Q: The target is an MmcQ/YjbR family DNA-binding protein from Bacteroidales: MNIEDVRYYALGLGDVTEDMFAENWLSFRVGGKWFLLVWLESPEPRVAVKLPPEVGLELRERYPGVQPAYHMNKSHWNDLYLERLGDGFIREQIARSYRLVSDSLPKRGNRENGKGRT

The starting nanobody, numbered sequentially along its chain, is: QVQLQESGGGLVQAGGSLRLSCAASGYTISNSVVGWYRQAPGKEREFVAAIFVGGSTNYADSVKGRFTISRDNAKNTVYLQMNSLKPEDTAVYYCAAVDPVYTGDEYWGQGTQVTVSS

The two are predicted to dock like this:
């Protein structure tokens, strides 16, 4: 996956906004909160995602392409090196980050999603 | 209650220096990405500088080499050292923080006026 593929996938997850942050960072938010960050000047293509600390530790032990985030909190944020990892794995971790952040949101304005009536 | 409080603005002659402070209360700034933004009358707010959780920094081209962002975690404060000030630096300066770990929220200060006379 390249950065454009990552953008299209992230924007398709629902209620996602994209904005430039600090001039050279591309950020993706759900409910106004970051779940995916891209440093556009990175020498090697990578994206940062938020994961539960124990999940991040496990993935970093298994996959050399998963590293503690260089620019963010290292216990919760992880860099995914796009050229070292399979596309399905990258999509899976982005979706995990999206769900982690989305599940932390106040539930007032999103009744129609995730609510089943019989 | 989370607050960001800017201080250190004022009137200064061109070529002079000011140090802005952004003091946080109600949360720990060391887990935040903190930026300085500025807005001149009749203009859009523009990015000035940011400091990331790991200590890496970014600057707008217009201030690079003249401004330095720094963080003092013991004082829960971020600074903007502004040297070689120019009349075009005249603006209201805002600090903003994103806590991508605990609250996921974005916080803004009230702004501090910087006026550079020729």
């Amino acid at each position: 996956m390249n950065i454009e593929d990552v953008r299209y996938y992230a924007l398709g997850l629902g209620d996602v906004t994209e904005d430039m942050f600090a001039e050279n960072w591309l950020s993706f938010r759900v409910g106004g909160k970051w779940f995916l960050l891209v440093w556009l000047e990175s020498p090697e293509p990578r994206v940062a995602v938020k994961l539960p600390p124990e999940v991040g530790l496990e993935l970093r032990e298994r996959y050399p392409g998963v590293q503690p985030a260089y620019h963010m909190n290292k216990s919760h944020w992880n860099d995914l090196y796009l050229e070292r990892l399979g596309d399905g794995f990258i999509r899976e971790q982005i979706a995990r980050s999206y769900r982690l952040v989305s599940d932390s949101l106040p539930k007032r304005g999103n009744r129609e999603n995730g609510k089943g009536r019989t | 209650q989370v607050q960001l409080q800017e201080s250190g603005g004022g009137l200064v002659q061109a070529g002079g220096s000011l140090r802005l402070s952004c003091a946080a209360s109600g949360y720990t700034i060391s887990n935040s990405v903190v930026g300085w933004y500025r807005q001149a009358p009749g203009k859009e707010r523009e990015f000035v500088a940011a400091i990331f959780v790991g200590g890496s920094t970014n600057y707008a081209d217009s201030v690079k080499g003249r401004f330095t962002i720094s963080r003092d975690n013991a004082k829960n404060t971020v600074y903007l050292q502004m040297n070689s000030l120019k009349p075009e630096d005249t603006a209201v300066y805002y600090c903003a923080a994103v806590d991508p770990v605990y609250t996921g929220d974005e916080y803004w200060g009230q702004g501090t006026q910087v006026t550079v006379s020729s």

A: All structures and outcomes here come from computed predictions, with no affinities measured.

Q: How is predicted binding affected by S56G/V101L?

A: Very negatively. In the parent, CDR2's Ser56 hydrogen-bonds to target His71, and CDR3's Val101 rests against target Asn73 and His76 while its backbone bonds to Lys50. The candidate has no reliable pose, leaving the cause unclear.

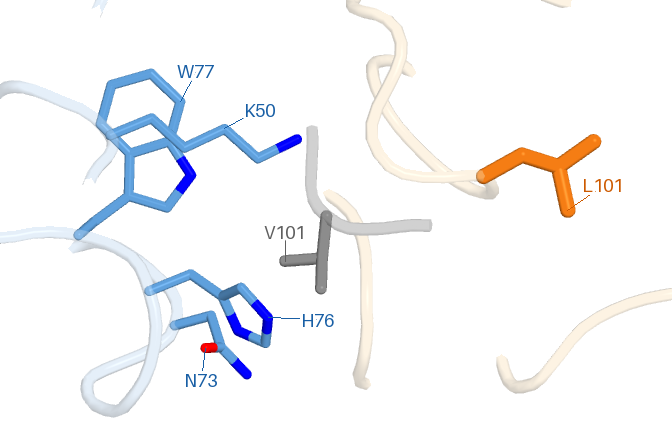
V101L overlaid on the parent's pose near target Lys50, Asn73 and His76, with the old side chain gray, the new orange and target residues blue. Dashes in these pictures mark polar contacts in a single prediction; some don't hold up in repeat predictions, and the text doesn't count them.

Q: Is P100A/G104A predicted to bind tighter, looser or the same?

A: Much looser, with no trustworthy pose. In CDR3, Pro100 nestles against target Trp34, Met72 and Trp77, while Gly104 grazes target Lys33. Alanine may cover less surface at 100 or restrict the backbone at 104.

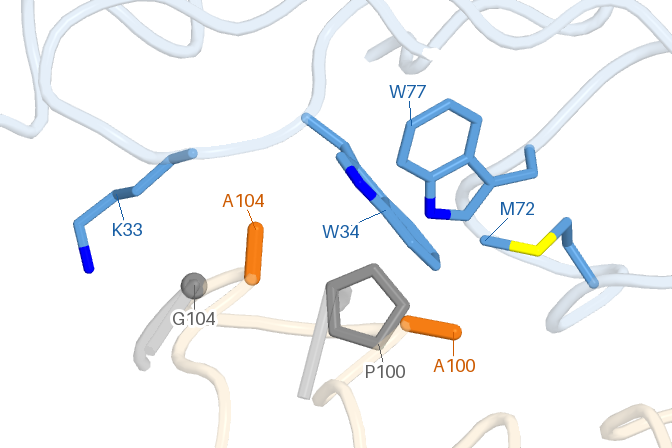
P100A/G104A near target Lys33, Trp34, Met72 and Trp77.

Q: Does predicted binding survive P100E/V101F intact?

A: No, it weakens, and the pose is uncertain. A charge replacing Pro100 beside the target's tryptophans could be costly, as could a bulky ring replacing Val101.

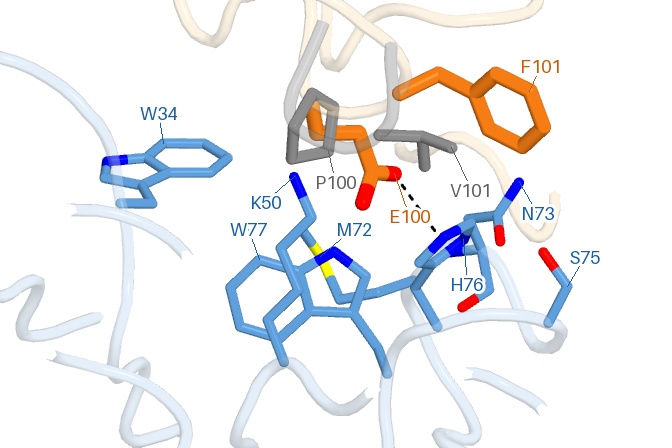
P100E/V101F near target Trp34, His76 and Trp77.

Q: With V53N/P100Y, would predicted binding get stronger?

A: No, it would stay about the same. Tyr100 keeps proline's packing partners and hydrogen-bonds to target Asn73 and Trp77 instead of Lys50. In CDR2, Asn53 loses valine's contact with target Met72 and backbone bond to His71. Gains and losses may cancel.

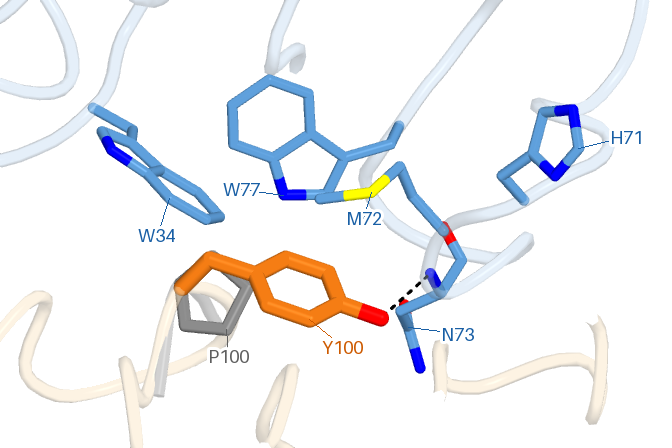
P100Y near target Trp34, Met72, Asn73 and Trp77.

Q: What does F52T/P100V do to predicted binding?

A: It lowers it sharply, and no dependable pose emerges. CDR2's Phe52 lies against target Phe21, Trp25 and His71, an aromatic patch that threonine is probably too small to cover. Val100 may also contribute.

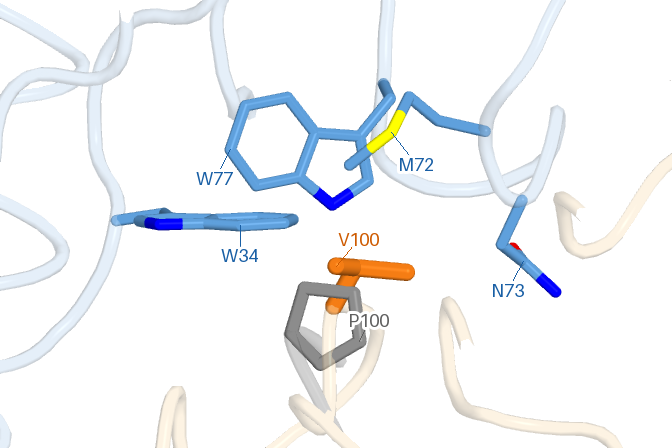
P100V near target Trp34, Met72 and Trp77.

Q: What's the predicted verdict on V53F/T103E?

A: Far looser. The parent's Val53 and CDR3's Thr103 bond through their backbones to target His71 and Lys33, respectively. Larger side chains might disturb this, but the pose is too uncertain to tell.

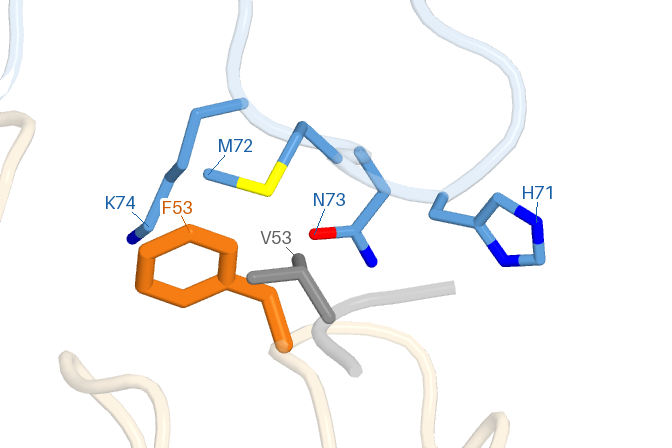
V53F near target His71, Met72 and Asn73.

Q: Does modelled binding hold up under V53I/P100S?

A: No, it weakens. Ile53 keeps valine's packing but loses the backbone bond to target His71. Little Ser100 touches target Trp34 and bonds to Trp77 through its backbone, but gives up proline's packing against Met72 and Trp77.

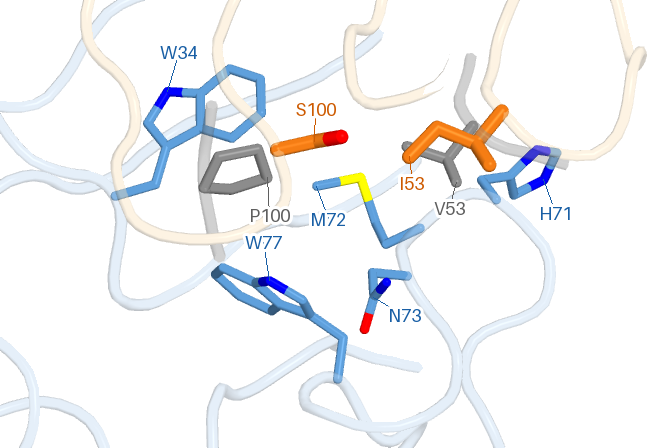
V53I/P100S near target Trp34, His71, Met72 and Trp77.

Q: Would F52M/N58Q strengthen predicted binding?

A: No, it would be about level. Met52 covers the same patch as phenylalanine, suggesting that a large nonpolar chain can substitute. In CDR2, Gln58 trades asparagine's hydrogen bonds to target Ala22 and Asn24 for contact with Trp25.

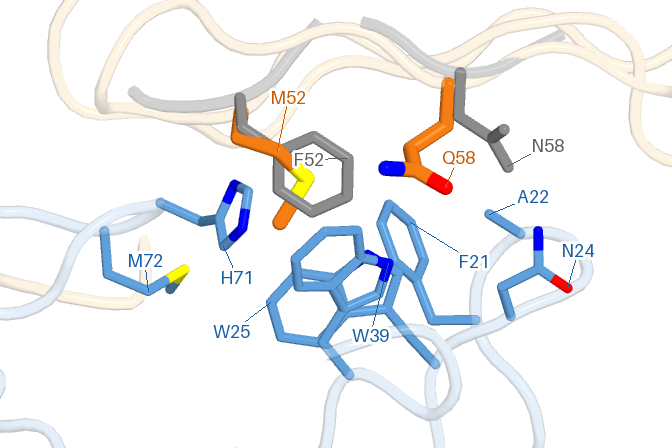
F52M/N58Q near target Phe21, Ala22, Asn24 and Trp25.

Q: How does V53I/N58Q affect predicted binding?

A: It hardly does. Ile53 preserves all of valine's contacts this time, and Gln58 touches and hydrogen-bonds to target Trp25. With isoleucine tolerated here, Ser100 is the likelier cause of the V53I/P100S decline.

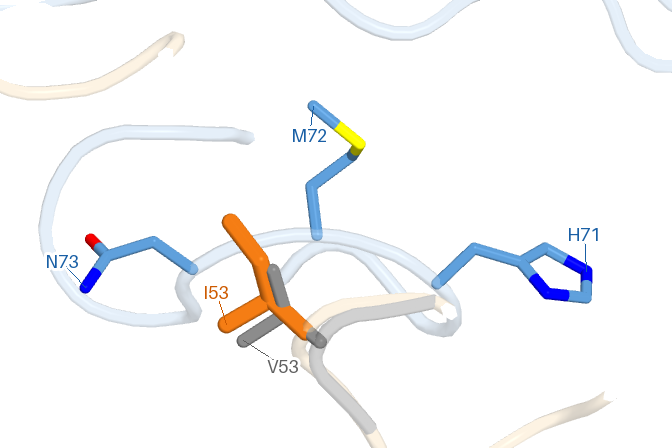
V53I near target His71, Met72 and Asn73.

Q: Is the prediction for P100Q/T103D tighter, looser or the same?

A: Tighter, so this becomes the parent. Gln100 retains proline's packing and adds hydrogen bonding to target Trp77, although the backbone bonds to target Lys50 go. Asp103 keeps the backbone bond to target Lys33 and brings a complementary charge nearby. Either substitution could be responsible.

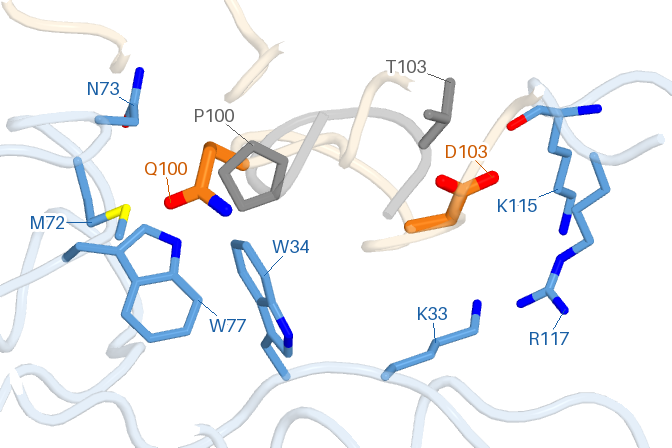
P100Q/T103D near target Lys33, Trp34, Met72 and Trp77.

Q: Does predicted binding survive G54D/D105T?

A: Yes, and it improves, making this the new parent. Where CDR2's Gly54 only brushed target His71, aspartate contacts and hydrogen-bonds to it. CDR3's Thr105 swaps a salt bridge with target Lys33 for a hydrogen bond, and Asp103 takes over the bridge. Gln100 also bonds to target Asn73's backbone.

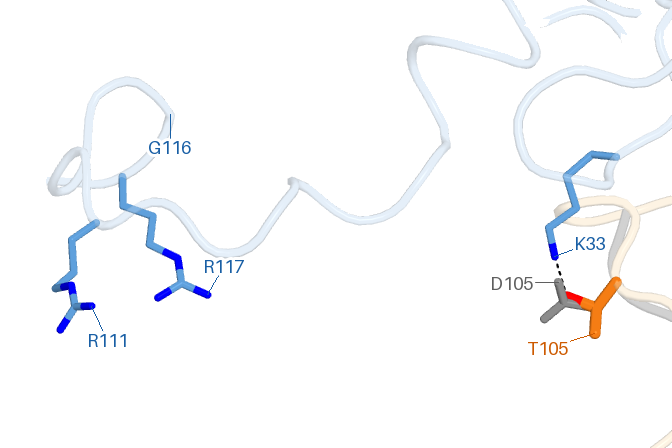
D105T near target Lys33 and Arg117.

Q: If the binder carried F52W/D103T, would predicted binding strengthen?

A: No, it would weaken instead. Trp52 reaches no new partners, while Thr103 keeps only a backbone bond to target Lys33. Losing the salt bridge plausibly matters, though Asp54's bonding to target His71 also changes.

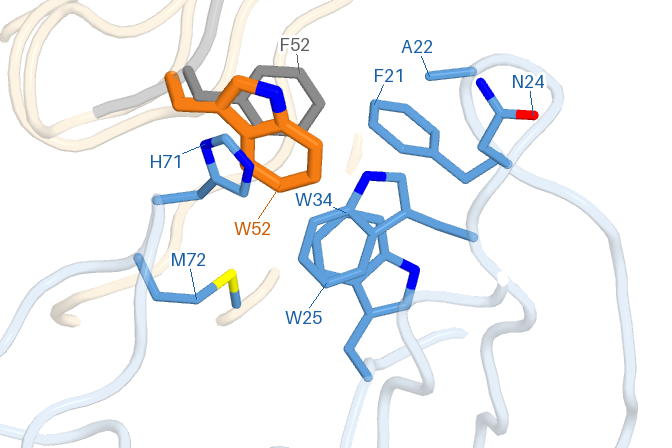
F52W near target Phe21, Trp25, His71 and Met72.

Q: How is modelled binding affected by D54G/G104S?

A: It drops steeply. Gly54 surrenders aspartate's hold on target His71, and Gln100 loses its bond to target Asn73. Ser104 gains contact with target Lys33 and a bond to Trp34's backbone, evidently without compensating.

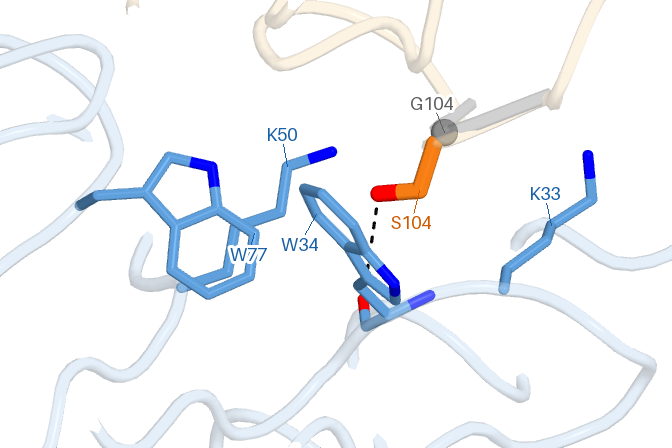
G104S near target Lys33 and Trp34.

Q: Give a predicted verdict on S56H/E106Y.

A: Much looser. His56 touches target His71 without serine's hydrogen bond. In CDR3, Tyr106 bonds to target Asp19 and Met20's backbone but forfeits glutamate's salt bridge with Arg29. That charge pairing may be hard to replace.

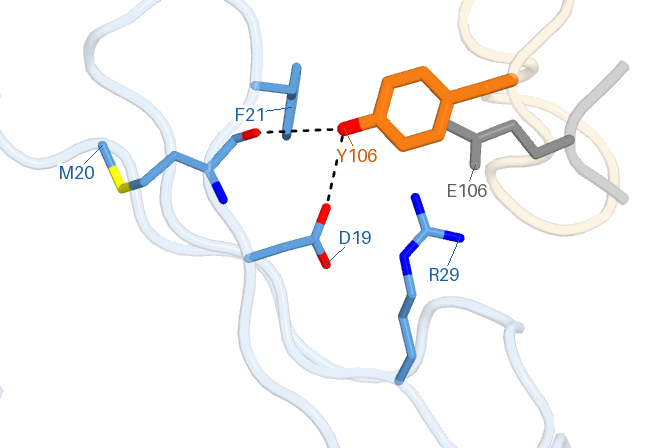
E106Y near target Asp19, Met20 and Arg29.

Q: Does predicted binding come through V98I/Q100L intact?

A: No, it weakens greatly. CDR3's Ile98 adds target Phe21 to valine's contact with Trp34. Leu100 packs as glutamine does but loses the bond to target Asn73. Nonpolar bulk alone may not suffice there, or Ile98 may crowd the loop.

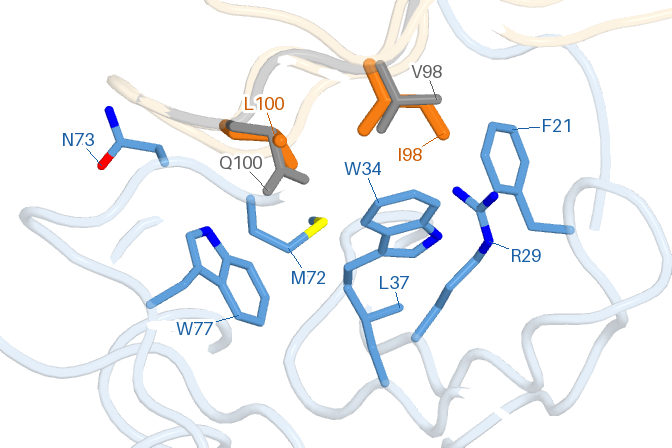
V98I/Q100L near target Phe21, Trp34, Asn73 and Trp77.

Q: Would S56Y/V101L make predicted binding stronger?

A: Yes, much stronger, and it becomes the parent. Tyr56 exchanges serine's hydrogen bond for packing against target Trp25 and His71, while framework Tyr37 gains a bond to target Phe21's backbone. Leu101, like the valine it replaces, makes little contact, so the aromatic ring is the likelier contributor. Gln100 loses contact with target Met72.

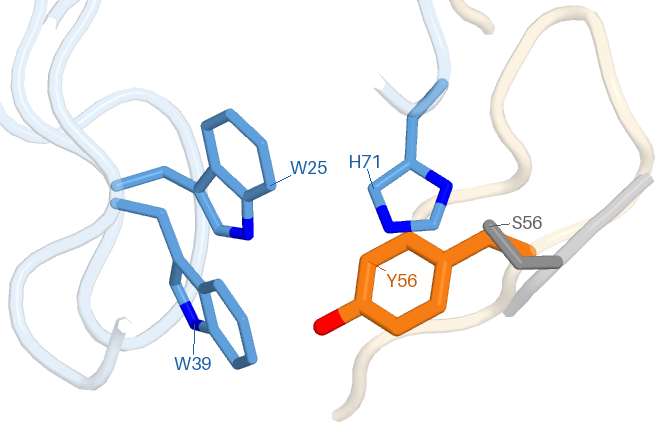
S56Y near target Trp25, Trp39 and His71.

Q: What's the predicted effect of N58H/T105S?

A: Strongly negative. Asn58 now touches target Glu23 and bonds to its backbone, whereas histidine engages Asn24 instead. Tyr56 loses target Trp25, and Tyr37 loses its bond. Position 105 only skims target Lys33 either way, which points toward His58.

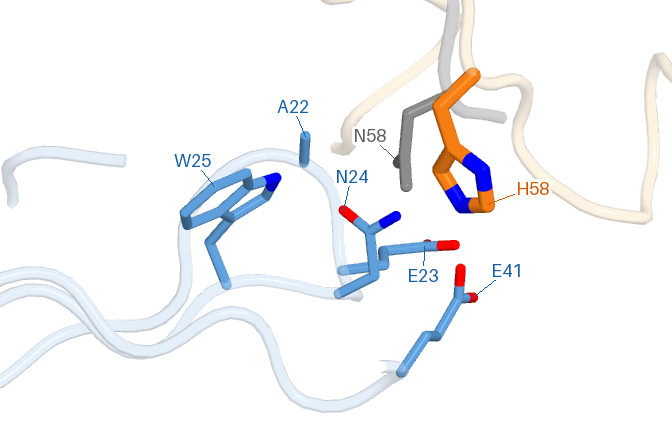
N58H near target Glu23, Asn24 and Trp25.

Q: Is Y56S/Q100P expected to be tighter, looser or the same?

A: Far looser. Ser56 regains its bond to target His71 but abandons Trp25. Pro100 loses glutamine's bond to target Trp77 and finds no stable partner. The binder shifts, separating Phe52 from target Phe21.

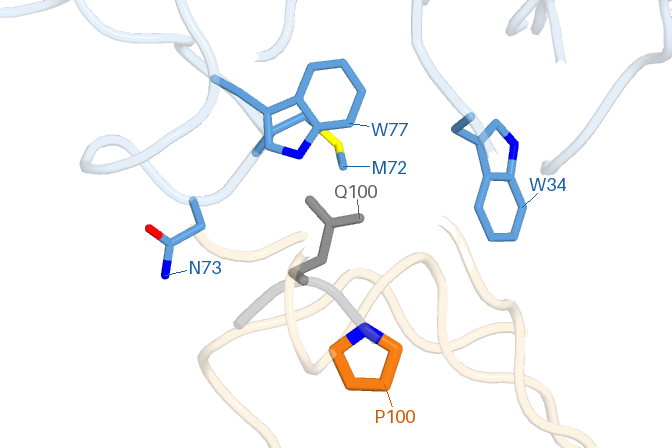
Q100P near target Trp34, Met72 and Trp77.

Q: Which design comes out best?

A: The one carrying G54D/S56Y/P100Q/V101L/T103D/D105T, which has a confident modelled interface and is predicted to bind far better than the start: QVQLQESGGGLVQAGGSLRLSCAASGYTISNSVVGWYRQAPGKEREFVAAIFVDGYTNYADSVKGRFTISRDNAKNTVYLQMNSLKPEDTAVYYCAAVDQLYDGTEYWGQGTQVTVSS

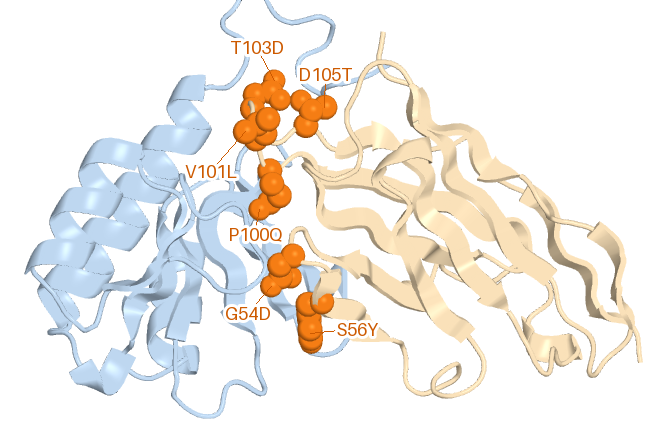
The final complex, with the target pale blue, the binder pale orange and side chains that differ from the start as orange spheres.

Q: What does this target want from a binder?

A: The predictions favor large nonpolar or aromatic side chains over target Phe21, Trp25 and His71: phenylalanine or methionine at binder position 52, and tyrosine at 56. Around target His71 and Met72, they favor valine or isoleucine at 53 and aspartate at 54. Binder Asn58 and Tyr37 bond to the target's backbone, Phe47 covers target Ala22 and Glu23, and Val33 and Val98 cover target Trp34.

In CDR3, they favor a sizeable, neutral hydrogen-bonding residue at 100, particularly glutamine for target Trp77. Acidic residues at 103 and 106 suit target Lys33 and Arg29.

They argue against shrinking 52, putting small or purely nonpolar residues at 100, placing histidine at 58, replacing Gly104 and removing those salt bridges. Because substitutions come in pairs, each single-position preference remains an inference.